User: An arginine in a loop of 5-formyltetrahydrofolate cyclo-ligase from Eubacteriales sits among the aromatic side chains of a 79-residue minibinder.

The target enzyme: MERRKLSVHPPALSGLSKGELRSRILSARKALNGEERLVWDSRIRERLLALPEILEADTVYCYADVRNEAGTELLIRDLLSRGVRVALPRVEGKEMFFYYIGGPGDIEPGFMNIPEPGPACRPAEKQTAPVIVPGLVFGRDFFRIGYGGGFYDRFFEREPVHWKAAICYEFQLTDAVFSEEHDVRMDCIVTPDRCLKRK

The starting binder: MFNDLSPDELYEFFQQASKSDLKKGFKILGKDPVENFSHDELVDILFDFFEYYKNFPDDYSEEAKEAFEEAFEYLEENQ

Structure prediction before any mutation:
């Protein structure tokens, strides 16, 4: 497959309202075709699996992608096949807790139609596990704008020592995030094109 | 109807609703009441729900689509 010209430009950060920024990124995600996503997800997976923090981990906290987020299905499968324990989040009230899964049969529709570990899954209590973090927008200052409700921010307040690897597509990366969203910084950001490490 | 609102108009629509009405809209979408969310958090969540639905309608069942219409109608009638 030859290089494909991308028609999507990152939205300008200045002057955009929070709602307008969210809507532009969602529209750009909607415009992705399946072939582009497969290539980009493969590049993200390769870069993640080359990171020592992931490669040497016995447990990884991940997420199940929805609505053209950076895809995790093959990443999760690869981790499980290597004997790495994988945990996914379940929302319980305002809080988010991670539970081990053994494969797709452990995942059910949950809060807001987001796939969640089923009720039989055991809690993950590995507070040093690296966490693969989704988001809507990531800044080169390693802050993120997540989806509404602040679930990851509250999770990281409760369990602050996790190494945090954000993954996203290049168009979700911007120079800076809104200042009111400066609660938690990622340790790295991985896109199809690069890996940005904090420091 | 909410499809005709710009993102800023939709965000303002939710901002203008009371916390109590936002919680009812959230419940109409088929979710348990979230007792400890602030007004701002409820606005952000509902905005994201509706924007996701507008962009990915084929991901939703007919029951879910009806719930979005009902929630919006409730909130519109109570402003």
């Amino acid at each position: 497959m030859e290089r494909r010209k991308l028609s999507v430009h990152p939205p300008a950060l200045s002057g955009l309202s929070k709602g307008e920024l969210r809507s532009r990124i969602l529209s750009a995600r909607k415009a992705l075709n399946g072939e582009e996503r497969l290539v980009w997800d493969s590049r993200i997976r390769e870069r993640l699996l080359a990171l020592p923090e992931i490669l040497e981990a016995d447990t990884v906290y991940c997420y199940a992608d929805v609505r053209n987020e950076a895809g995790t299905e093959l990443l999760i499968r690869d981790l499980l096949s290597r004997g790495v324990r994988v945990a996914l989040p379940r929302v319980e009230g305002k809080e988010m807790f991670f539970y081990y899964i053994g494969g797709p049969g452990d995942i059910e529709p949950g809060f807001m139609n987001i796939p969640e570990p089923g009720p039989a899954c055991r809690p993950a209590e590995k507070q040093t596990a690296p966490v693969i973090v989704p988001g809507l927008v990531f800044g080169r200052d390693f802050f993120r704008i997540g989806y509404g409700g602040g679930f990851y921010d509250r999770f990281f307040e409760r369990e602050p020592v996790h190494w945090k690897a954000a993954i996203c597509y290049e168009f979700q990366l911007t120079d800076a995030v809104f200042s009111e969203e400066h609660d938690v910084r990622m340790d790295c950001i991985v896109t199809p094109d690069r890996c940005l490490k904090r420091k | 109807m909410f499809n005709d609102l710009s993102p800023d108009e939709l965000y303002e629509f939710f901002q203008q609703a009371s916390k109590s009405d936002l919680k009812k809209g959230f419940k109409i979408l088929g979710k348990d009441p979230v007792e400890n969310f602030s007004h701002d958090e409820l606005v952000d969540i509902l905005f994201d729900f509706f924007e996701y639905y507008k962009n990915f309608p084929d991901d939703y069942s007919e029951e879910a689509k009806e719930a979005f219409e009902e929630a919006f109608e409730y909130l519109e009638e109570n402003q």

How do the two meet?

Advisor: All structures and binding outcomes here are computational estimates, and none has been measured. That arginine is target R67, contacted by binder Y52, F56 and Y60. The binder's third helix and its flanking loops supply most of the interface, facing a surface rich in lysine and arginine.

User: How's binding affected by Y to Q at position 52?

Advisor: Positively, in the prediction. On the third helix, Y52 rests against target L26, R67 and Y147. Glutamine gives up Y147, keeps the others and hydrogen-bonds to R67, while binder Y60 also settles against that arginine. Glutamine may fit here more comfortably than tyrosine's long, hydroxyl-tipped ring. This variant becomes the best design so far.

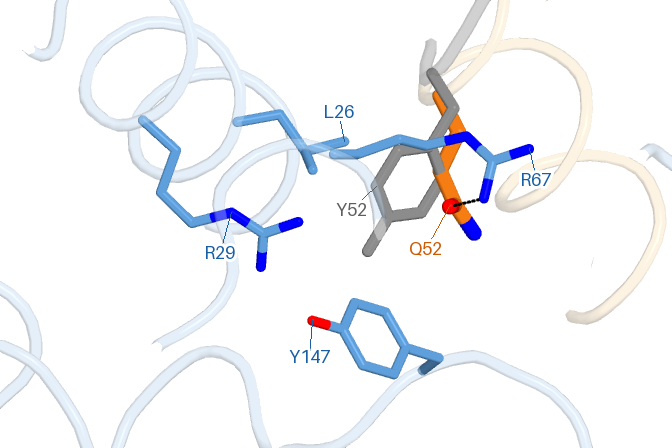
Y to Q at position 52, with the old side chain gray, the new one orange, and target L26, R29, R67 and Y147 blue. Here and below, any dashes link polar atoms that lie close in one sampled model; the discussion ignores those that don't recur across predictions.

User: How does E to D at position 51 change affinity for the target?

Advisor: It's predicted to stay about the same. The shorter acid preserves the hydrogen bond from the third helix to target S23 and adds contact with S23 and L26. Either length seems adequate, and E51 stays.

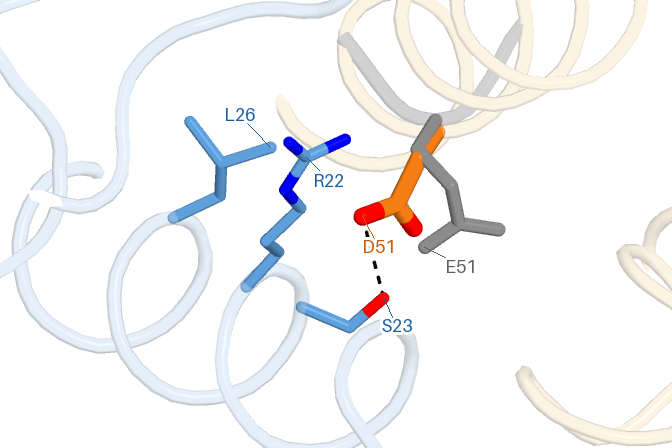
E to D at position 51, with target R22, S23 and L26.

User: Could L to I at position 29 weaken the interaction?

Advisor: Unlikely; predicted binding is similar. Both isomers reach from the second helix to target M112, apparently offering it equivalent hydrophobic surface. L29 is retained.

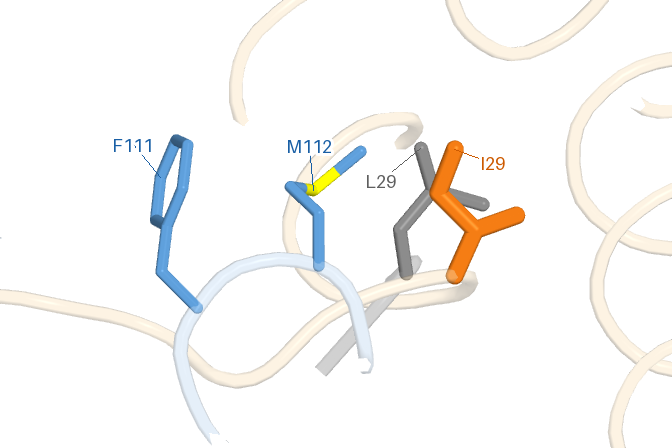
L to I at position 29, with target F111 and M112.

User: How's binding affected by F to L at position 56?

Advisor: Negatively, by a large predicted margin. From the loop after the third helix, F56 lies against target R29, K30, R67 and N68. Leucine reaches only K30 and R67. A broad aromatic face suits long, positively charged side chains, and leucine probably cannot cover them as well. F56 stays.

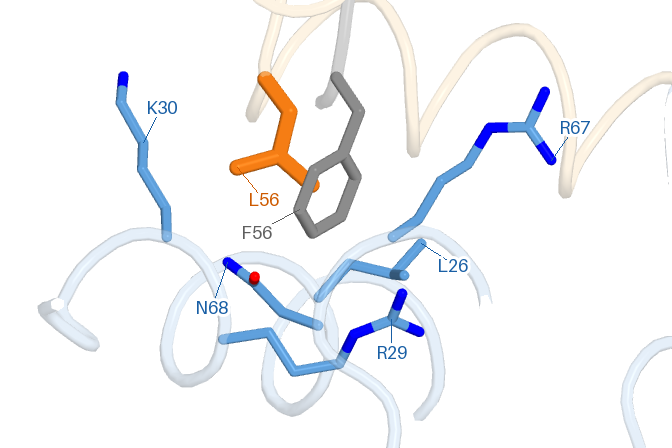
F to L at position 56, with target L26, R29, K30, R67 and N68.

User: How does F to S at position 37 change affinity?

Advisor: It's expected to lower it. F37, in the loop before the third helix, nestles against target K94 and F151, whereas serine only grazes K94. Binder L29 also loses target M112. Serine seems too small to fill the space, so the mutation is dropped.

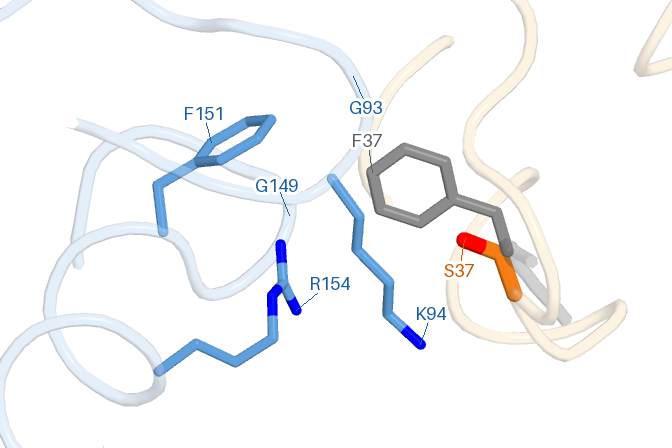
F to S at position 37, with target G93, K94, G149, F151 and R154.

User: Could F to I at position 37 weaken the interaction?

Advisor: Yes, the modelled interaction is weaker. Isoleucine holds neither K94 nor F151 on the target. Binder V34 picks up K94, but binder N36 loses its backbone hydrogen bond to it, and L29 again leaves target M112. Hydrophobicity alone appears insufficient without the ring's shape and reach, and F37 remains.

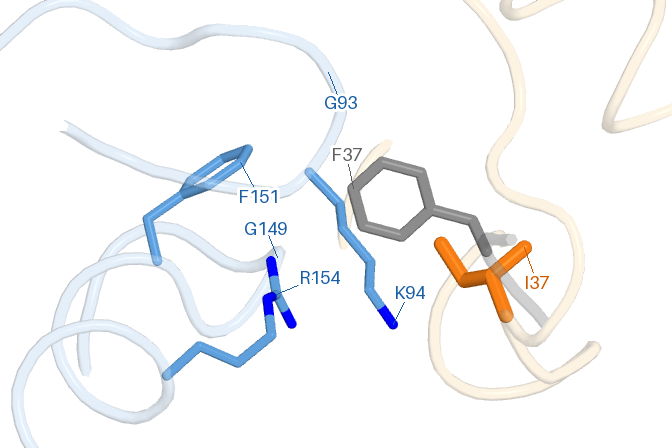
F to I at position 37, with target G93, K94, G149, F151 and R154.

User: How's binding affected by A to Q at position 64?

Advisor: Positively, as computed. Alanine on the fourth helix makes no lasting contact, while glutamine hydrogen-bonds to target N113. A salt bridge also forms between binder D59 and target R67. The longer side chain plausibly helps by reaching a polar partner that alanine cannot. Q64 joins Q52 in the best design so far.

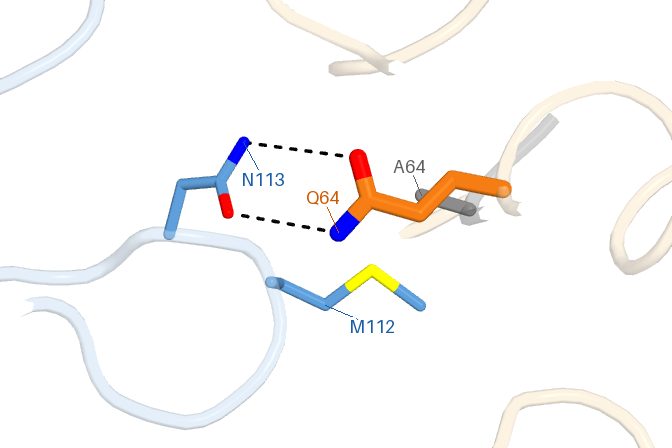
A to Q at position 64, with target M112 and N113.

User: How do I to V at position 45 and F to R at position 68 together change affinity?

Advisor: They lower predicted affinity sharply. I45 on the third helix covers target G148 and G149, but valine reaches only G148. F68 on the fourth helix leans on target M112, whereas arginine finds no stable partner. Binder L29 also loses M112, and binder K31 and F49 lose target F111. Disrupted hydrophobic packing is a likely cause, though the mutations' effects can't be separated. Neither is kept.

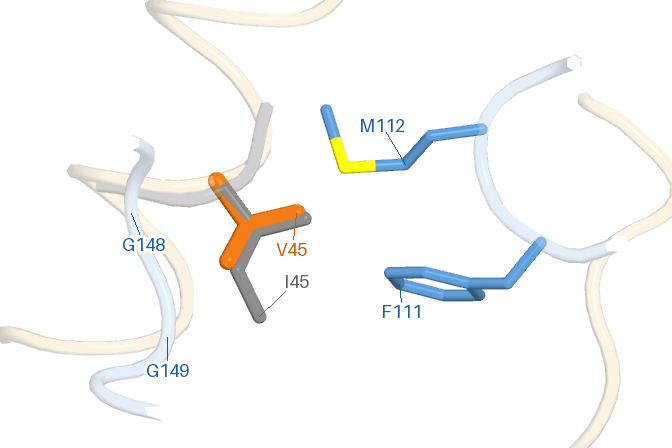
I to V at position 45, with target F111, M112, G148 and G149.

User: Could F to P at position 68 weaken the interaction?

Advisor: Yes, it's predicted to weaken it greatly. Proline loses phenylalanine's contact with target M112 and, lacking a backbone amide hydrogen, may distort the fourth helix. Although some contacts form elsewhere, binder F49, E51 and D59 lose their links to target F111, S23 and R67, respectively. F68 stays.

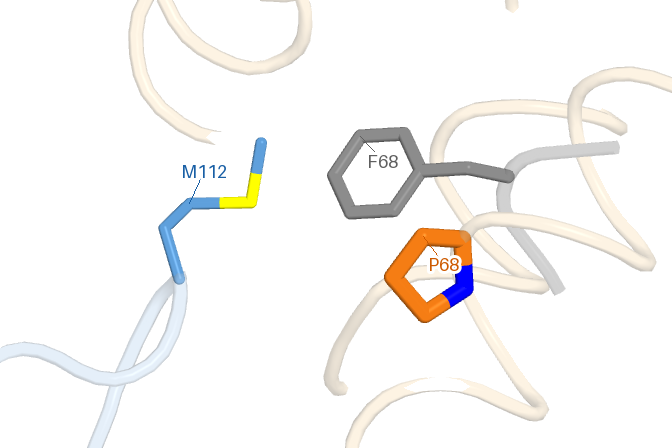
F to P at position 68, with target M112.

User: How's binding affected by P to K at position 33 with N to G at position 36?

Advisor: Positively, according to the prediction. Both sit in the loop before the third helix. Position 33 has no persistent target contact either way. Glycine keeps the backbone hydrogen bond to target K94 but sheds asparagine's packing against it. Binder F37 gains target G93, while binder D44 loses a salt bridge to target R22. A more flexible loop may seat F37 better, though neither mutation can be credited alone. Both are carried forward.

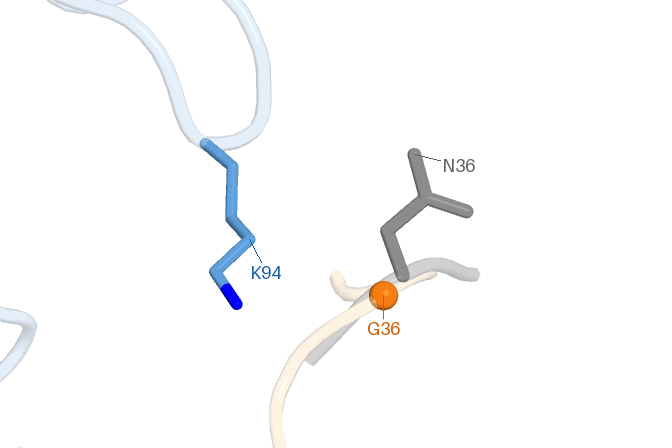
N to G at position 36, with target K94.

User: How does E to R at position 35 change affinity?

Advisor: Computed affinity hardly moves. This loop position only brushes target K94 with either side chain, which may be why reversing its charge matters so little. E35 stays.

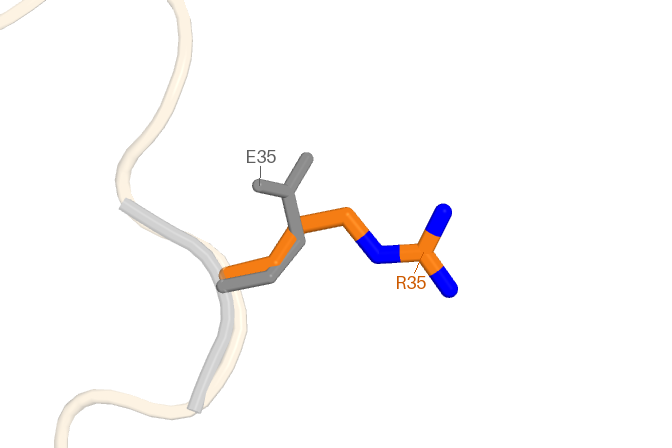
E to R at position 35, with no target residue near enough to draw.

User: Could F to E at position 56 weaken the interaction?

Advisor: Yes, a large loss is predicted. Glutamate touches target K30 and hydrogen-bonds to N68, but abandons R29 and R67. Binder Q52 also loses its hydrogen bond to R67, and binder E41 its salt bridge to target K94. An acid might seem suited to such basic surroundings, yet charge apparently cannot replace the ring's packing. The variant is set aside.

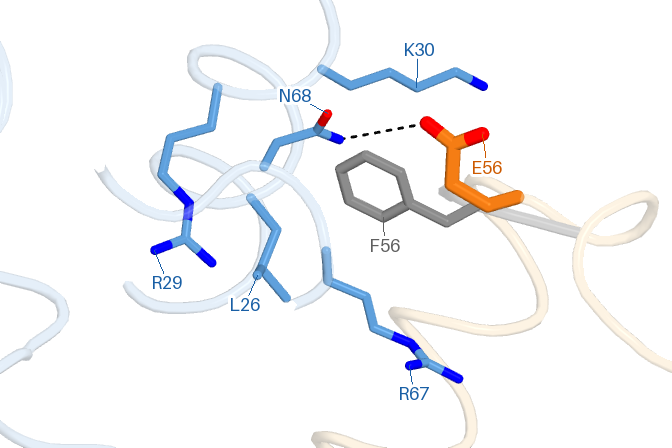
F to E at position 56, with target L26, R29, K30, R67 and N68.

User: How's binding affected by F to N at position 37?

Advisor: Negatively, as modelled. Asparagine still meets target K94 but misses G93 and F151, and binder E41 loses its salt bridge to K94. Taken with serine and isoleucine, this suggests that the spot beside F151 prefers an aromatic ring. F37 is kept.

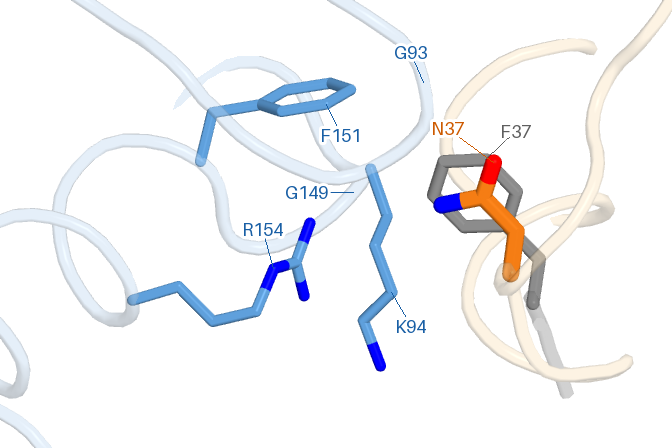
F to N at position 37, with target G93, K94, G149, F151 and R154.

User: How do P to A at position 7 and N to Y at position 55 change affinity?

Advisor: They're expected to leave it roughly unchanged. On the first helix, alanine keeps target G19 but loses proline's contacts with E20 and S23. On the third, tyrosine retains target L26, adds S27 and trades packing against K30 for a backbone hydrogen bond. Binder E51 gains a salt bridge to target R22 as binder D44 loses one to target K18. Gains and losses may cancel, and neither mutation is adopted.

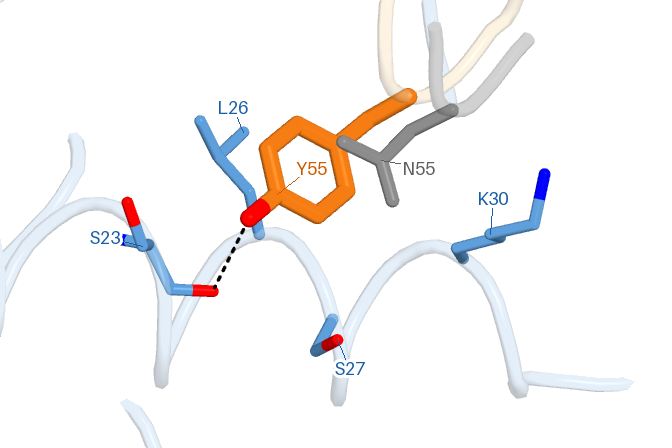
N to Y at position 55, with target S23, L26, S27 and K30.

User: Could D to T at position 21 with Q to F at position 52 weaken the interaction?

Advisor: Unlikely; it stays similar in the prediction. Position 21, on the second helix, doesn't engage the target in either form. F52 keeps target L26 and R67 and regains Y147, but lacks glutamine's hydrogen bond to R67. Ring packing may compensate for that bond, though the paired mutation clouds the comparison, and the contacts don't explain why tyrosine fares less well. D21 and Q52 stay.

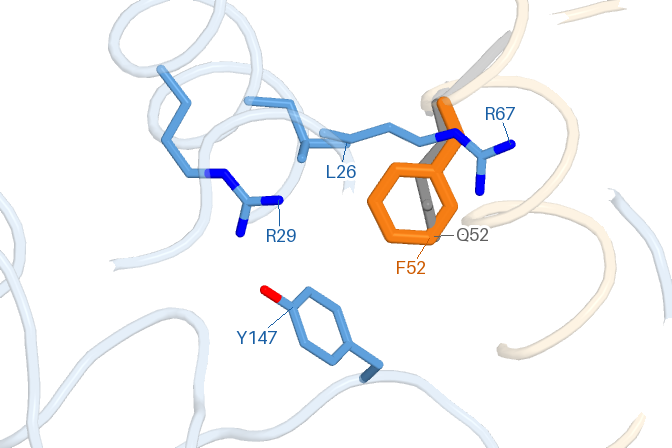
Q to F at position 52, with target L26, R29, R67 and Y147.

User: Which design is best overall?

Advisor: The one combining P to K at position 33, N to G at position 36, Y to Q at position 52 and A to Q at position 64. Its predicted binding is far better than the starting design's, and its interface is modelled with confidence.

Its sequence: MFNDLSPDELYEFFQQASKSDLKKGFKILGKDKVEGFSHDELVDILFDFFEQYKNFPDDYSEEQKEAFEEAFEYLEENQ

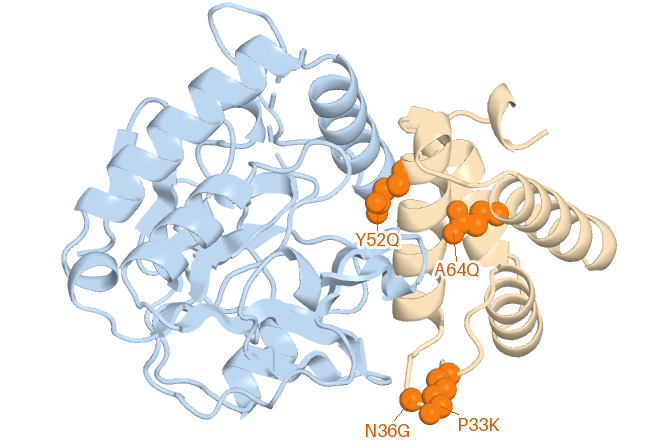
The final complex, with the target pale blue, the binder pale orange and the side chains that differ from the start as orange spheres.

User: What does this target want from a binder?

Advisor: The predictions favor an acidic helix flanked by aromatic loop residues. Binder E41 pairs with target K94 and R154, binder D44 with target K18, and binder D48 with target R22, although no variant tests those acids. Phenylalanine is preferred at binder position 37, against target G93, K94 and F151, and especially at 56, against target R29, K30, R67 and N68. Hydrophobic cover for target F111 and M112 also appears valuable, including a helix-compatible side chain such as binder F68.

Glutamine is favored at 64, reaching target N113, and over tyrosine at 52, beside target R67, where phenylalanine may also serve. Binder K33 and G36 are favored as a pair, while positions 29, 35 and 51 tolerate the substitutions tried. The predictions argue against replacing the rings at 37 or 56 with smaller aliphatic or polar side chains, putting proline at 68, or combining arginine there with valine at 45.